# A minibinder against a TF-B3 domain protein

The starting design is a 69-residue minibinder that rests its first helix against a TF-B3 domain-containing protein from lamiids and pairs its first strand with the target's backbone.

Target: MKKVYFYHFIRPKDQEDNLIECDAPMGPPYHRILIEIRDVHPPPMLNPVDPWKIKKTLSQDEIETGKIVVSFNDAFEYIFRYWNFWMAKHVVLLRHRVSVVLWDVTYARNPKKHQGNGIYFQIALGDDFGLTCMELMRESNWKEGDYIGLYWDPVKSHVCVKVFVEGLN

Starting binder: MPIIIIWAEDEDEVRYHAQVVEMQARKYGIEYEKREYYEERDGKLKFVIEVPLYDPETGEEATVYAKVQ

Predicted complex (target, then binder):
Amino acid sequence: MKKVYFYHFIRPKDQEDNLIECDAPMGPPYHRILIEIRDVHPPPMLNPVDPWKIKKTLSQDEIETGKIVVSFNDAFEYIFRYWNFWMAKHVVLLRHRVSVVLWDVTYARNPKKHQGNGIYFQIALGDDFGLTCMELMRESNWKEGDYIGLYWDPVKSHVCVKVFVEGLN
Amino acid sequence: MPIIIIWAEDEDEVRYHAQVVEMQARKYGIEYEKREYYEERDGKLKFVIEVPLYDPETGEEATVYAKVQ
Repeated sequence: MKKVYFYHFIRPKDQEDNLIECDAPMGPPYHRILIEIRDVHPPPMLNPVDPWKIKKTLSQDEIETGKIVVSFNDAFEYIFRYWNFWMAKHVVLLRHRVSVVLWDVTYARNPKKHQGNGIYFQIALGDDFGLTCMELMRESNWKEGDYIGLYWDPVKSHVCVKVFVEGLN
Repeated sequence: MPIIIIWAEDEDEVRYHAQVVEMQARKYGIEYEKREYYEERDGKLKFVIEVPLYDPETGEEATVYAKVQ
């Protein structure tokens, strides 16, 4: 059996009550999960000690394309759930580029800001997402094998990235 | 059979979230249906989309996990 972990926006806190009320004597028994998008839970607060929930080793393809690949689950879990749905809809459903501000905070005392039409999210193959940031990769000499982290700061409305460990090349 | 039910006053928001659930289902090979209707809740008319999920491997309920973050 394949386990499925649905990314979710709302805790189904009415689940038990709704299931009891929906057990009709004339129909087959079934379980319902009631989800109301707007009224159940705020997005979780960032952990200020460790906000780096997305970590990965950069591949050669990512360096060549200038595009960090973010998995479907990571993008929704840690980035798009903080966006208003209009902003998220443009990248997710309309498949448009959505420009973002990007901060390289590898060196806490010398953070580097990147923005403009060259810094954007766009949906990629397999419904993963790409964060295009060629300017950053070139200026900071990022390379295959670098171990990086990224997160969305919902207060400042920008992406933060950091190199934790440089690759051997 | 788990059913994901999404509602709000803003139809575009409900449709957005339903489409994300459909993308998840397709990504994991889960079959699904989609039903749309309006329902009065708390004195307000809300647009509702139901997305029943089916596990094609067992022919029975899909195992669905909702995360609270």

The helix covers target F72, F76, F85, V92 and L93, while the strand follows target I33 to I37. All structures and binding changes here come from computation, not experiment. Residues belong to the binder unless marked as the target's, and each round modifies, and is judged against, the best design so far.

## The helix and its flanks

Q: E13, in the helix, lies against target F85. If I introduce E13D, does binding go down?

A: Yes, predicted binding drops, and no reliable pose emerges. Aspartate keeps the charge but is one carbon shorter, so reach may matter.

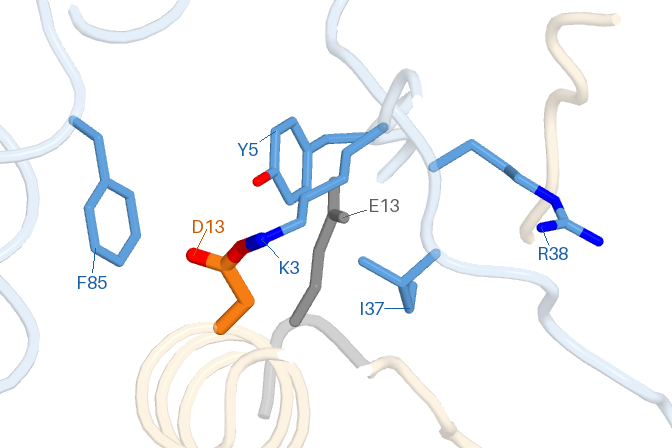
E13D near target F85, with the old side chain gray, the new one orange and target residues blue. The close-ups each come from a single predicted structure, whose polar contacts are dashed; only those that persist from model to model count as bonds in the text.

Q: K27 contacts target F72, hydrogen-bonds to target G126 and salt-bridges target D128. K67 pairs with target E77, while R35 has no regular partner. Does K27H+R35Y+K67Y weaken the interaction?

A: Yes, the modelled interaction weakens, and the binder's placement becomes uncertain. Removing the lysine salt bridges is a plausible cause.

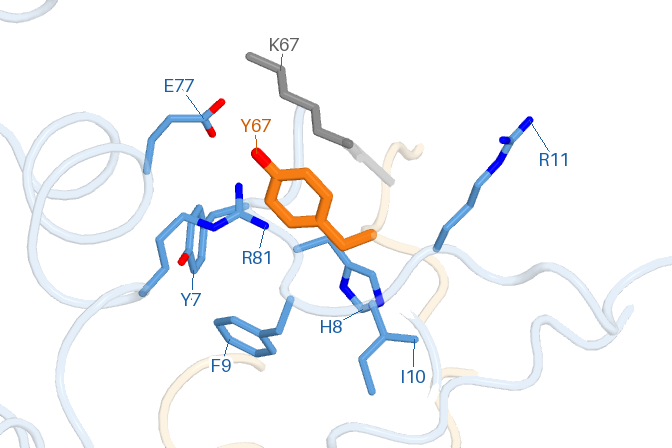
K67Y, overlaid on the earlier pose, near target E77 and R81.

Q: Y28, late in the helix, hydrogen-bonds to target N73. Should Y28L be considered a gain-of-binding variant?

A: Yes, it gains predicted binding and is carried forward. Leucine finds no lasting contact, but the binder shifts, pairing D12 with target K89 and bringing R15 onto target L93. Removing tyrosine may let the helix settle better.

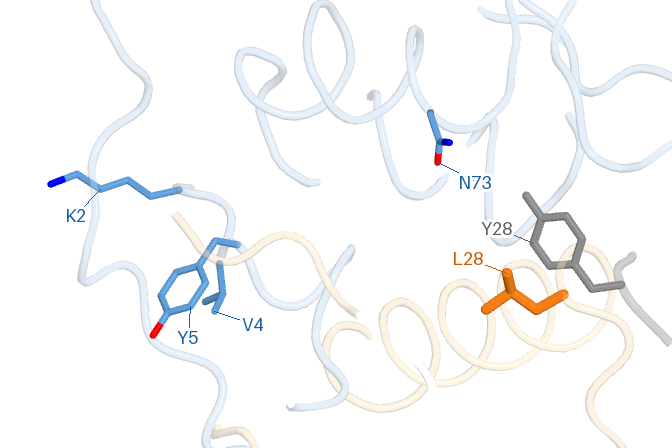
Y28L near target V4, Y5 and N73.

Q: I3 grazes target H31 to I33, H17 rests on target Y7 and I37, and Q69 brushes target H41. What consequence does I3T+H17P+Q69E have?

A: Computed binding becomes much weaker, with no dependable pose. Proline in mid-helix is the likeliest culprit, since it interrupts backbone hydrogen bonding, though it is not tested alone.

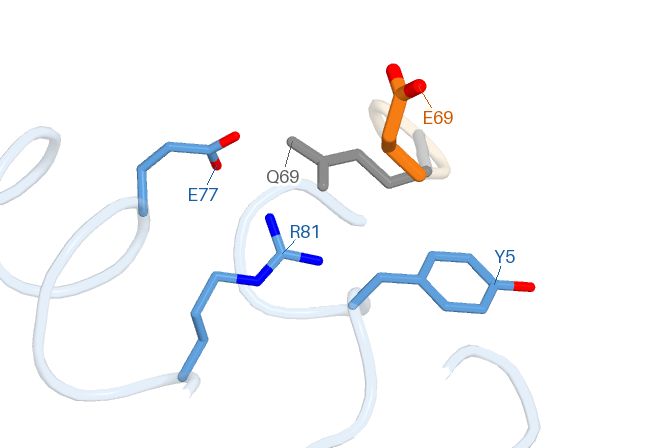
Q69E, overlaid on the earlier pose, near target E77 and R81.

Q: Loop residue D10 skims target F85, E13 leans on that ring, and R26 salt-bridges target D127. Which direction does binding move with D10N+E13S+R26D?

A: Sharply downward in the prediction, leaving the pose unresolved. Serine may be too short, and D26 would put like charges together.

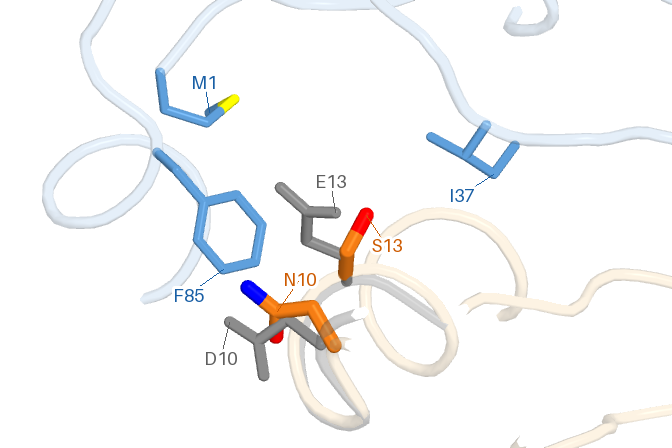
E13S and D10N, overlaid on the earlier pose, near target F85.

Q: E13 still sits against target F85. If I introduce E13R, does binding go down?

A: No, predicted binding holds about steady, and the substitution is not kept. Arginine retains the contact, while a shift brings L28 and I30 onto target V4. A long, flexible side chain seems more important here than its charge.

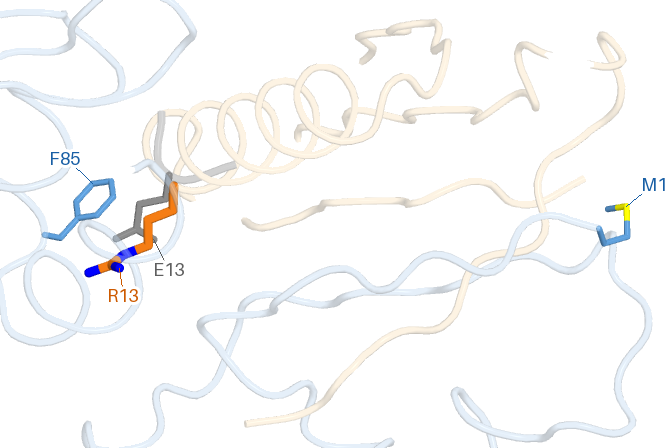
E13R near target M1 and F85.

## The fourth strand, the helix and the sheet edge

Q: Q19 lightly meets target V92, L93 and R95, R26 pairs with target D127, and fourth-strand Y65 has no stable partner. Does Q19R+R26A+Y65W weaken the interaction?

A: Yes, the modelled interaction weakens greatly, without a trustworthy pose. Alanine cannot keep the salt bridge, and R19 might repel target R95.

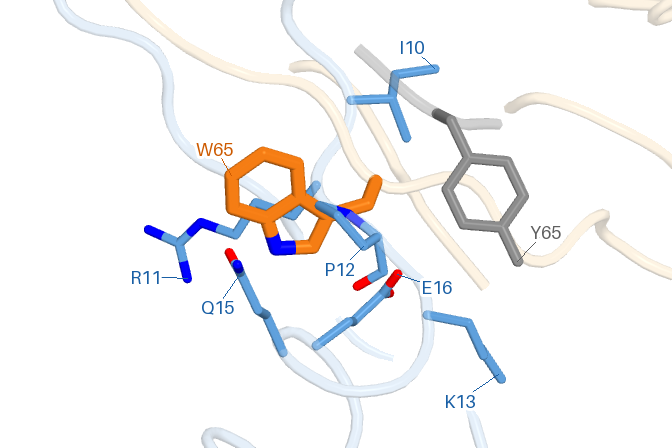
Y65W, overlaid on the earlier pose, near target R11, P12 and K13.

Q: In the fourth strand, E61 grazes target K13 and H31, while T63 and V64 make no persistent contact. Should E61D+T63S+V64A count as a gain-of-binding variant?

A: No, it is predicted to be roughly neutral and is set aside. The pose moves, but none of the new residues engages the target, which probably explains the tolerance.

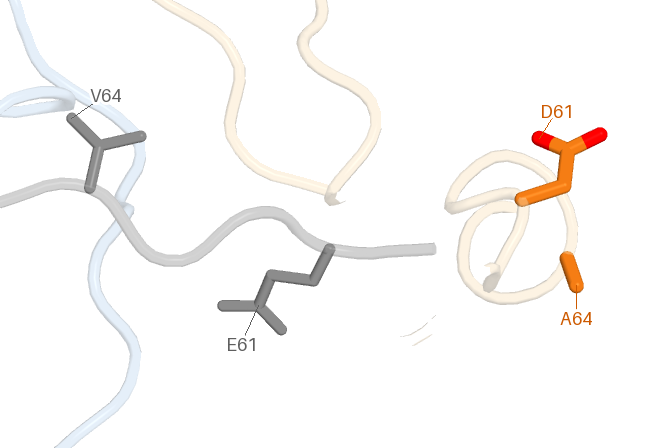
E61D and V64A, with the old binder superimposed on the new pose.

Q: K27 engages target F72 and G126 to D128, T63 has no partner, and Q69 skims target H41. What does K27H+T63E+Q69T do to binding?

A: Computed binding becomes weaker. E63 reaches target K3 and T69 reaches target Y5, but H27 only brushes target F72 and N73. Shorter and mostly uncharged, histidine probably cannot replace lysine beside this acidic patch.

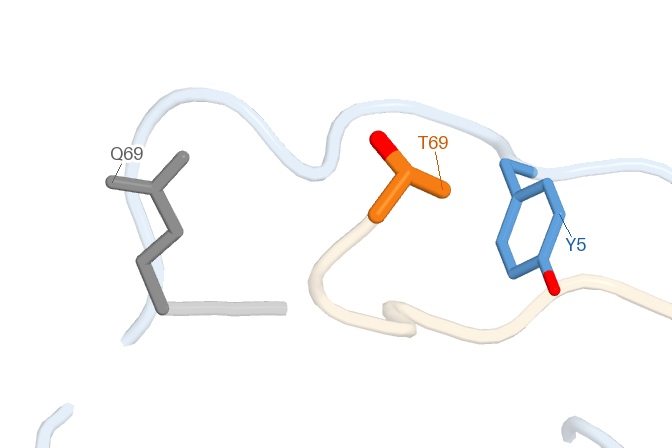
Q69T near target Y5, with the old binder superimposed on the new pose.

Q: First-strand A8 just reaches target I37, E13 rests on target F85, and A66 lacks a regular contact. Which way does binding move with A8V+E13R+A66I?

A: Strongly upward in the prediction, and all three are carried forward. V8 meets target D39, R13 stays on target F85, and I66 remains unengaged. Backbone hydrogen bonds now also join I3 to target I35 and I5 to target I37. Since E13R alone is neutral, the strand-favoring valine and isoleucine may be firming up the sheet, though neither is isolated.

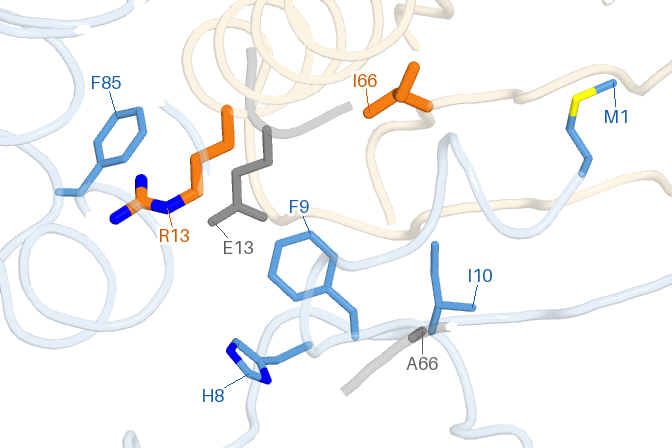
E13R and A66I near target H8, F9, I10 and F85.

## The first strand and the helix face

Q: I3 pairs with the backbone of target I33 and I35 and touches target L34. M23 nestles among target F72, D127 and F129, and D55 grazes target M1. If I introduce I3E+M23Q+D55E, does binding go down?

A: Yes, predicted binding falls steeply, and no convincing pose remains. Making two hydrophobic contact residues polar is a likely cost.

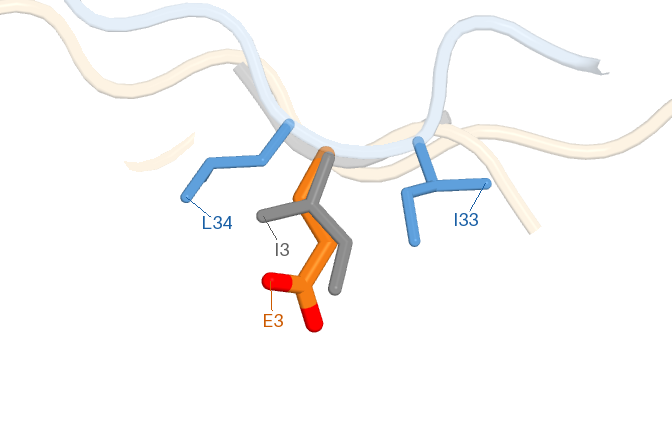
I3E, overlaid on the earlier pose, near target I33 and L34.

Q: I5 touches target L34 and pairs with target I35 and I37. R15 lies on target L93, and R26 salt-bridges target D127 close to target R95. Does I5E+R15K+R26A weaken the interaction?

A: Yes, the modelled interaction weakens severely, and the placement is unclear. Blame cannot be divided, but every variant that replaces R26 fares badly, which points toward its salt bridge.

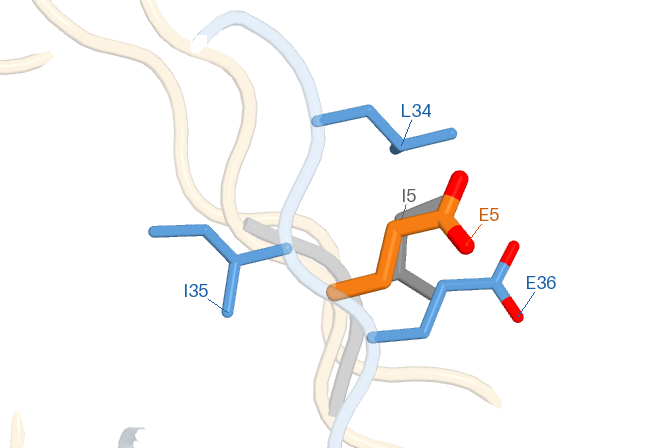
I5E, overlaid on the earlier pose, near target L34, I35 and E36.

Q: I6 contacts target F9 and I37, and R13 contacts target F85. Q24 hydrogen-bonds to target K3 and touches target V4, F6 and F72. Is I6E+R13W+Q24M a gain-of-binding variant?

A: No, it loses predicted binding. W13 keeps target F85 and M24 meets target Y5 and F72, but E6 only skims target H8, and I3 loses its backbone pairing. A charge probably suits the hydrophobic site at position 6 poorly.

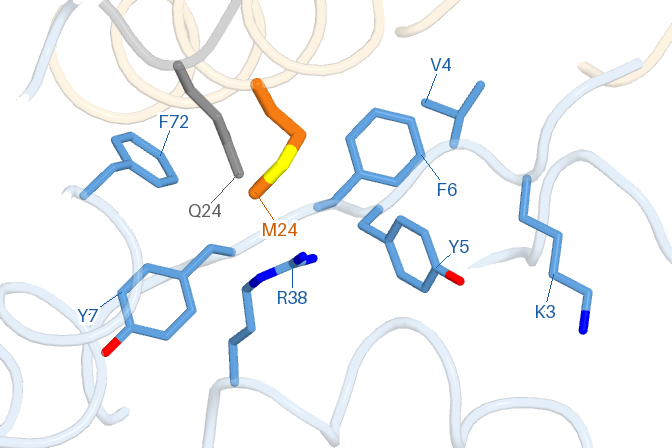
Q24M near target Y5, F6 and F72.

Q: I6 lies against target F9 and I37, R13 against target F85, and Q19 against target V92 and L93. What consequence does I6V+R13W+Q19F have?

A: Computed binding becomes far weaker. F19 keeps the same partners, but V6 moves to target V40 and W13 to target H41. The D12 salt bridge and the W7 backbone bond to target D39 disappear, suggesting that the altered shapes disturb both helix and strand.

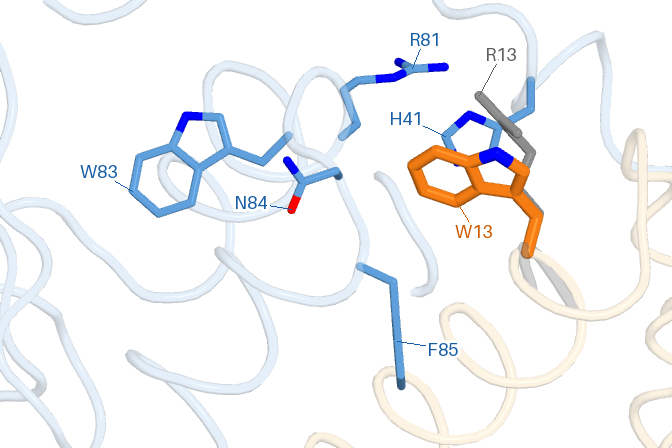
R13W near target H41 and F85, with the old binder superimposed on the new pose.

Q: P2 brushes target R32 and I33. W7 pairs with target I37 and D39 and leans on target R38, while M23 contacts target F72, D127 and F129. Which direction does binding move with P2Q+W7T+M23F?

A: Downward, as modelled. F23 finds target F72, F76, I123 and D127, but Q2 has no partner, T7 makes only glancing contact and I3 comes unpaired. The loosened strand may outweigh anything phenylalanine adds.

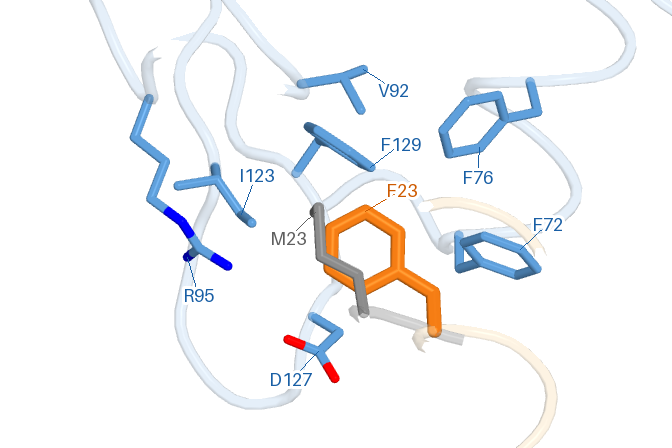
M23F among target F72, F76, I123 and F129.

Q: The binder's M1 grazes target I33. If I introduce M1G, does binding go down?

A: No, predicted binding stays about level, and the substitution is not kept. Glycine makes no lasting contact, and I6 slips off target F9 as the pose shifts. The terminal side chain appears to contribute little.

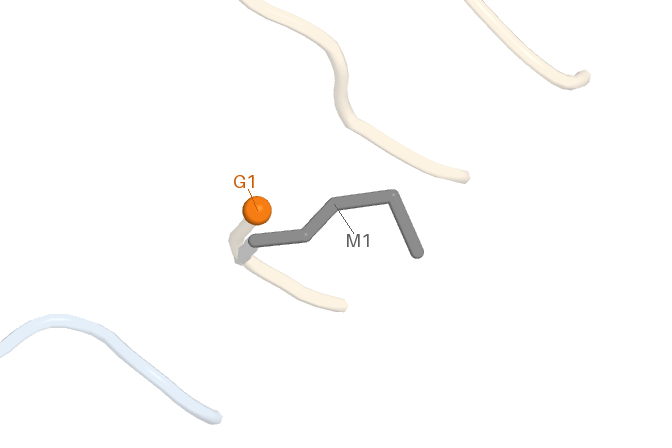
M1G at the binder's amino terminus.

Q: I6 touches target F9 and I37, Q19 touches target V92 and L93, and A62 touches target M1. Does I6L+Q19D+A62L weaken the interaction?

A: Yes, the computed interaction weakens greatly. L6 retains only target I37, D19 only target L93, and L62 disengages. Leucine may fit the strand less well, and aspartate may be uncomfortable beside hydrophobic residues.

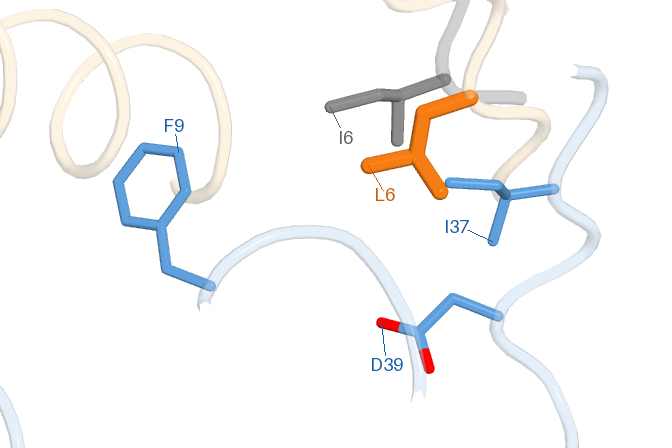
I6L near target F9, I37 and D39.

Q: I5 rests on target L34 and pairs with target I35 and I37. L28 contacts target K3 and V4, and loop residue I30 also meets target V4. Should I5E+L28N+I30S be considered a gain-of-binding variant?

A: Yes, it gains predicted binding, and all three are kept. In the shifted pose, E5 and S30 have no stable partners, N28 merely skims target K3, and I3 loses its backbone pairing. These contacts do not explain the gain.

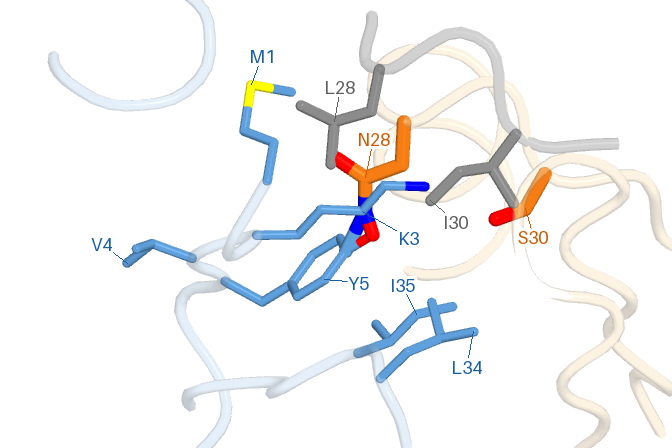
L28N and I30S near target K3, V4 and Y5.

## The whole interface

The best design overall carries I5E+A8V+E13R+Y28N+I30S+A66I. Its predicted binding is far better than the start's, and its interface is modelled with confidence.

Final binder: MPIIEIWVEDEDRVRYHAQVVEMQARKNGSEYEKREYYEERDGKLKFVIEVPLYDPETGEEATVYIKVQ

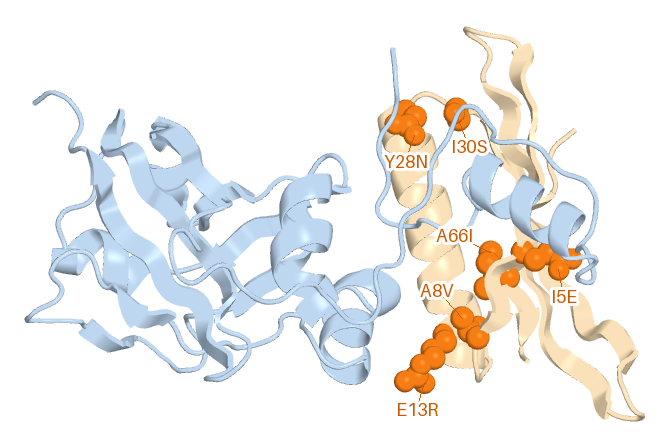
The final complex, with the target pale blue, the binder pale orange and side chains that differ from the start as orange spheres.

The predictions favor an interface carried by the helix. Its middle presents aromatic and hydrophobic side chains: Y16 against target F85, A88, K89 and V92, V20 against target Y7 and F76, and M23 among target F72, I123 and F129. Uncharged Q19 and Q24 pack alongside. Positions 16 and 20 are never varied, so their case rests on contacts alone.

Complementary charges flank this core, with D12 facing target K89, and R26 and K27 facing target D127 and D128. Position 13 does best with a long, flexible residue against target F85, and position 28 with something smaller than tyrosine. In the sheet, the predictions favor isoleucine at 6 against target F9, and the combination of V8 and I66 with R13, while backbone pairing at 3 and 5 appears dispensable.

They disfavor shortening position 13 and, on the evidence of combined substitutions, removing the positive charge at 26 or 27, replacing I6, Q19 or M23, and putting proline inside the helix.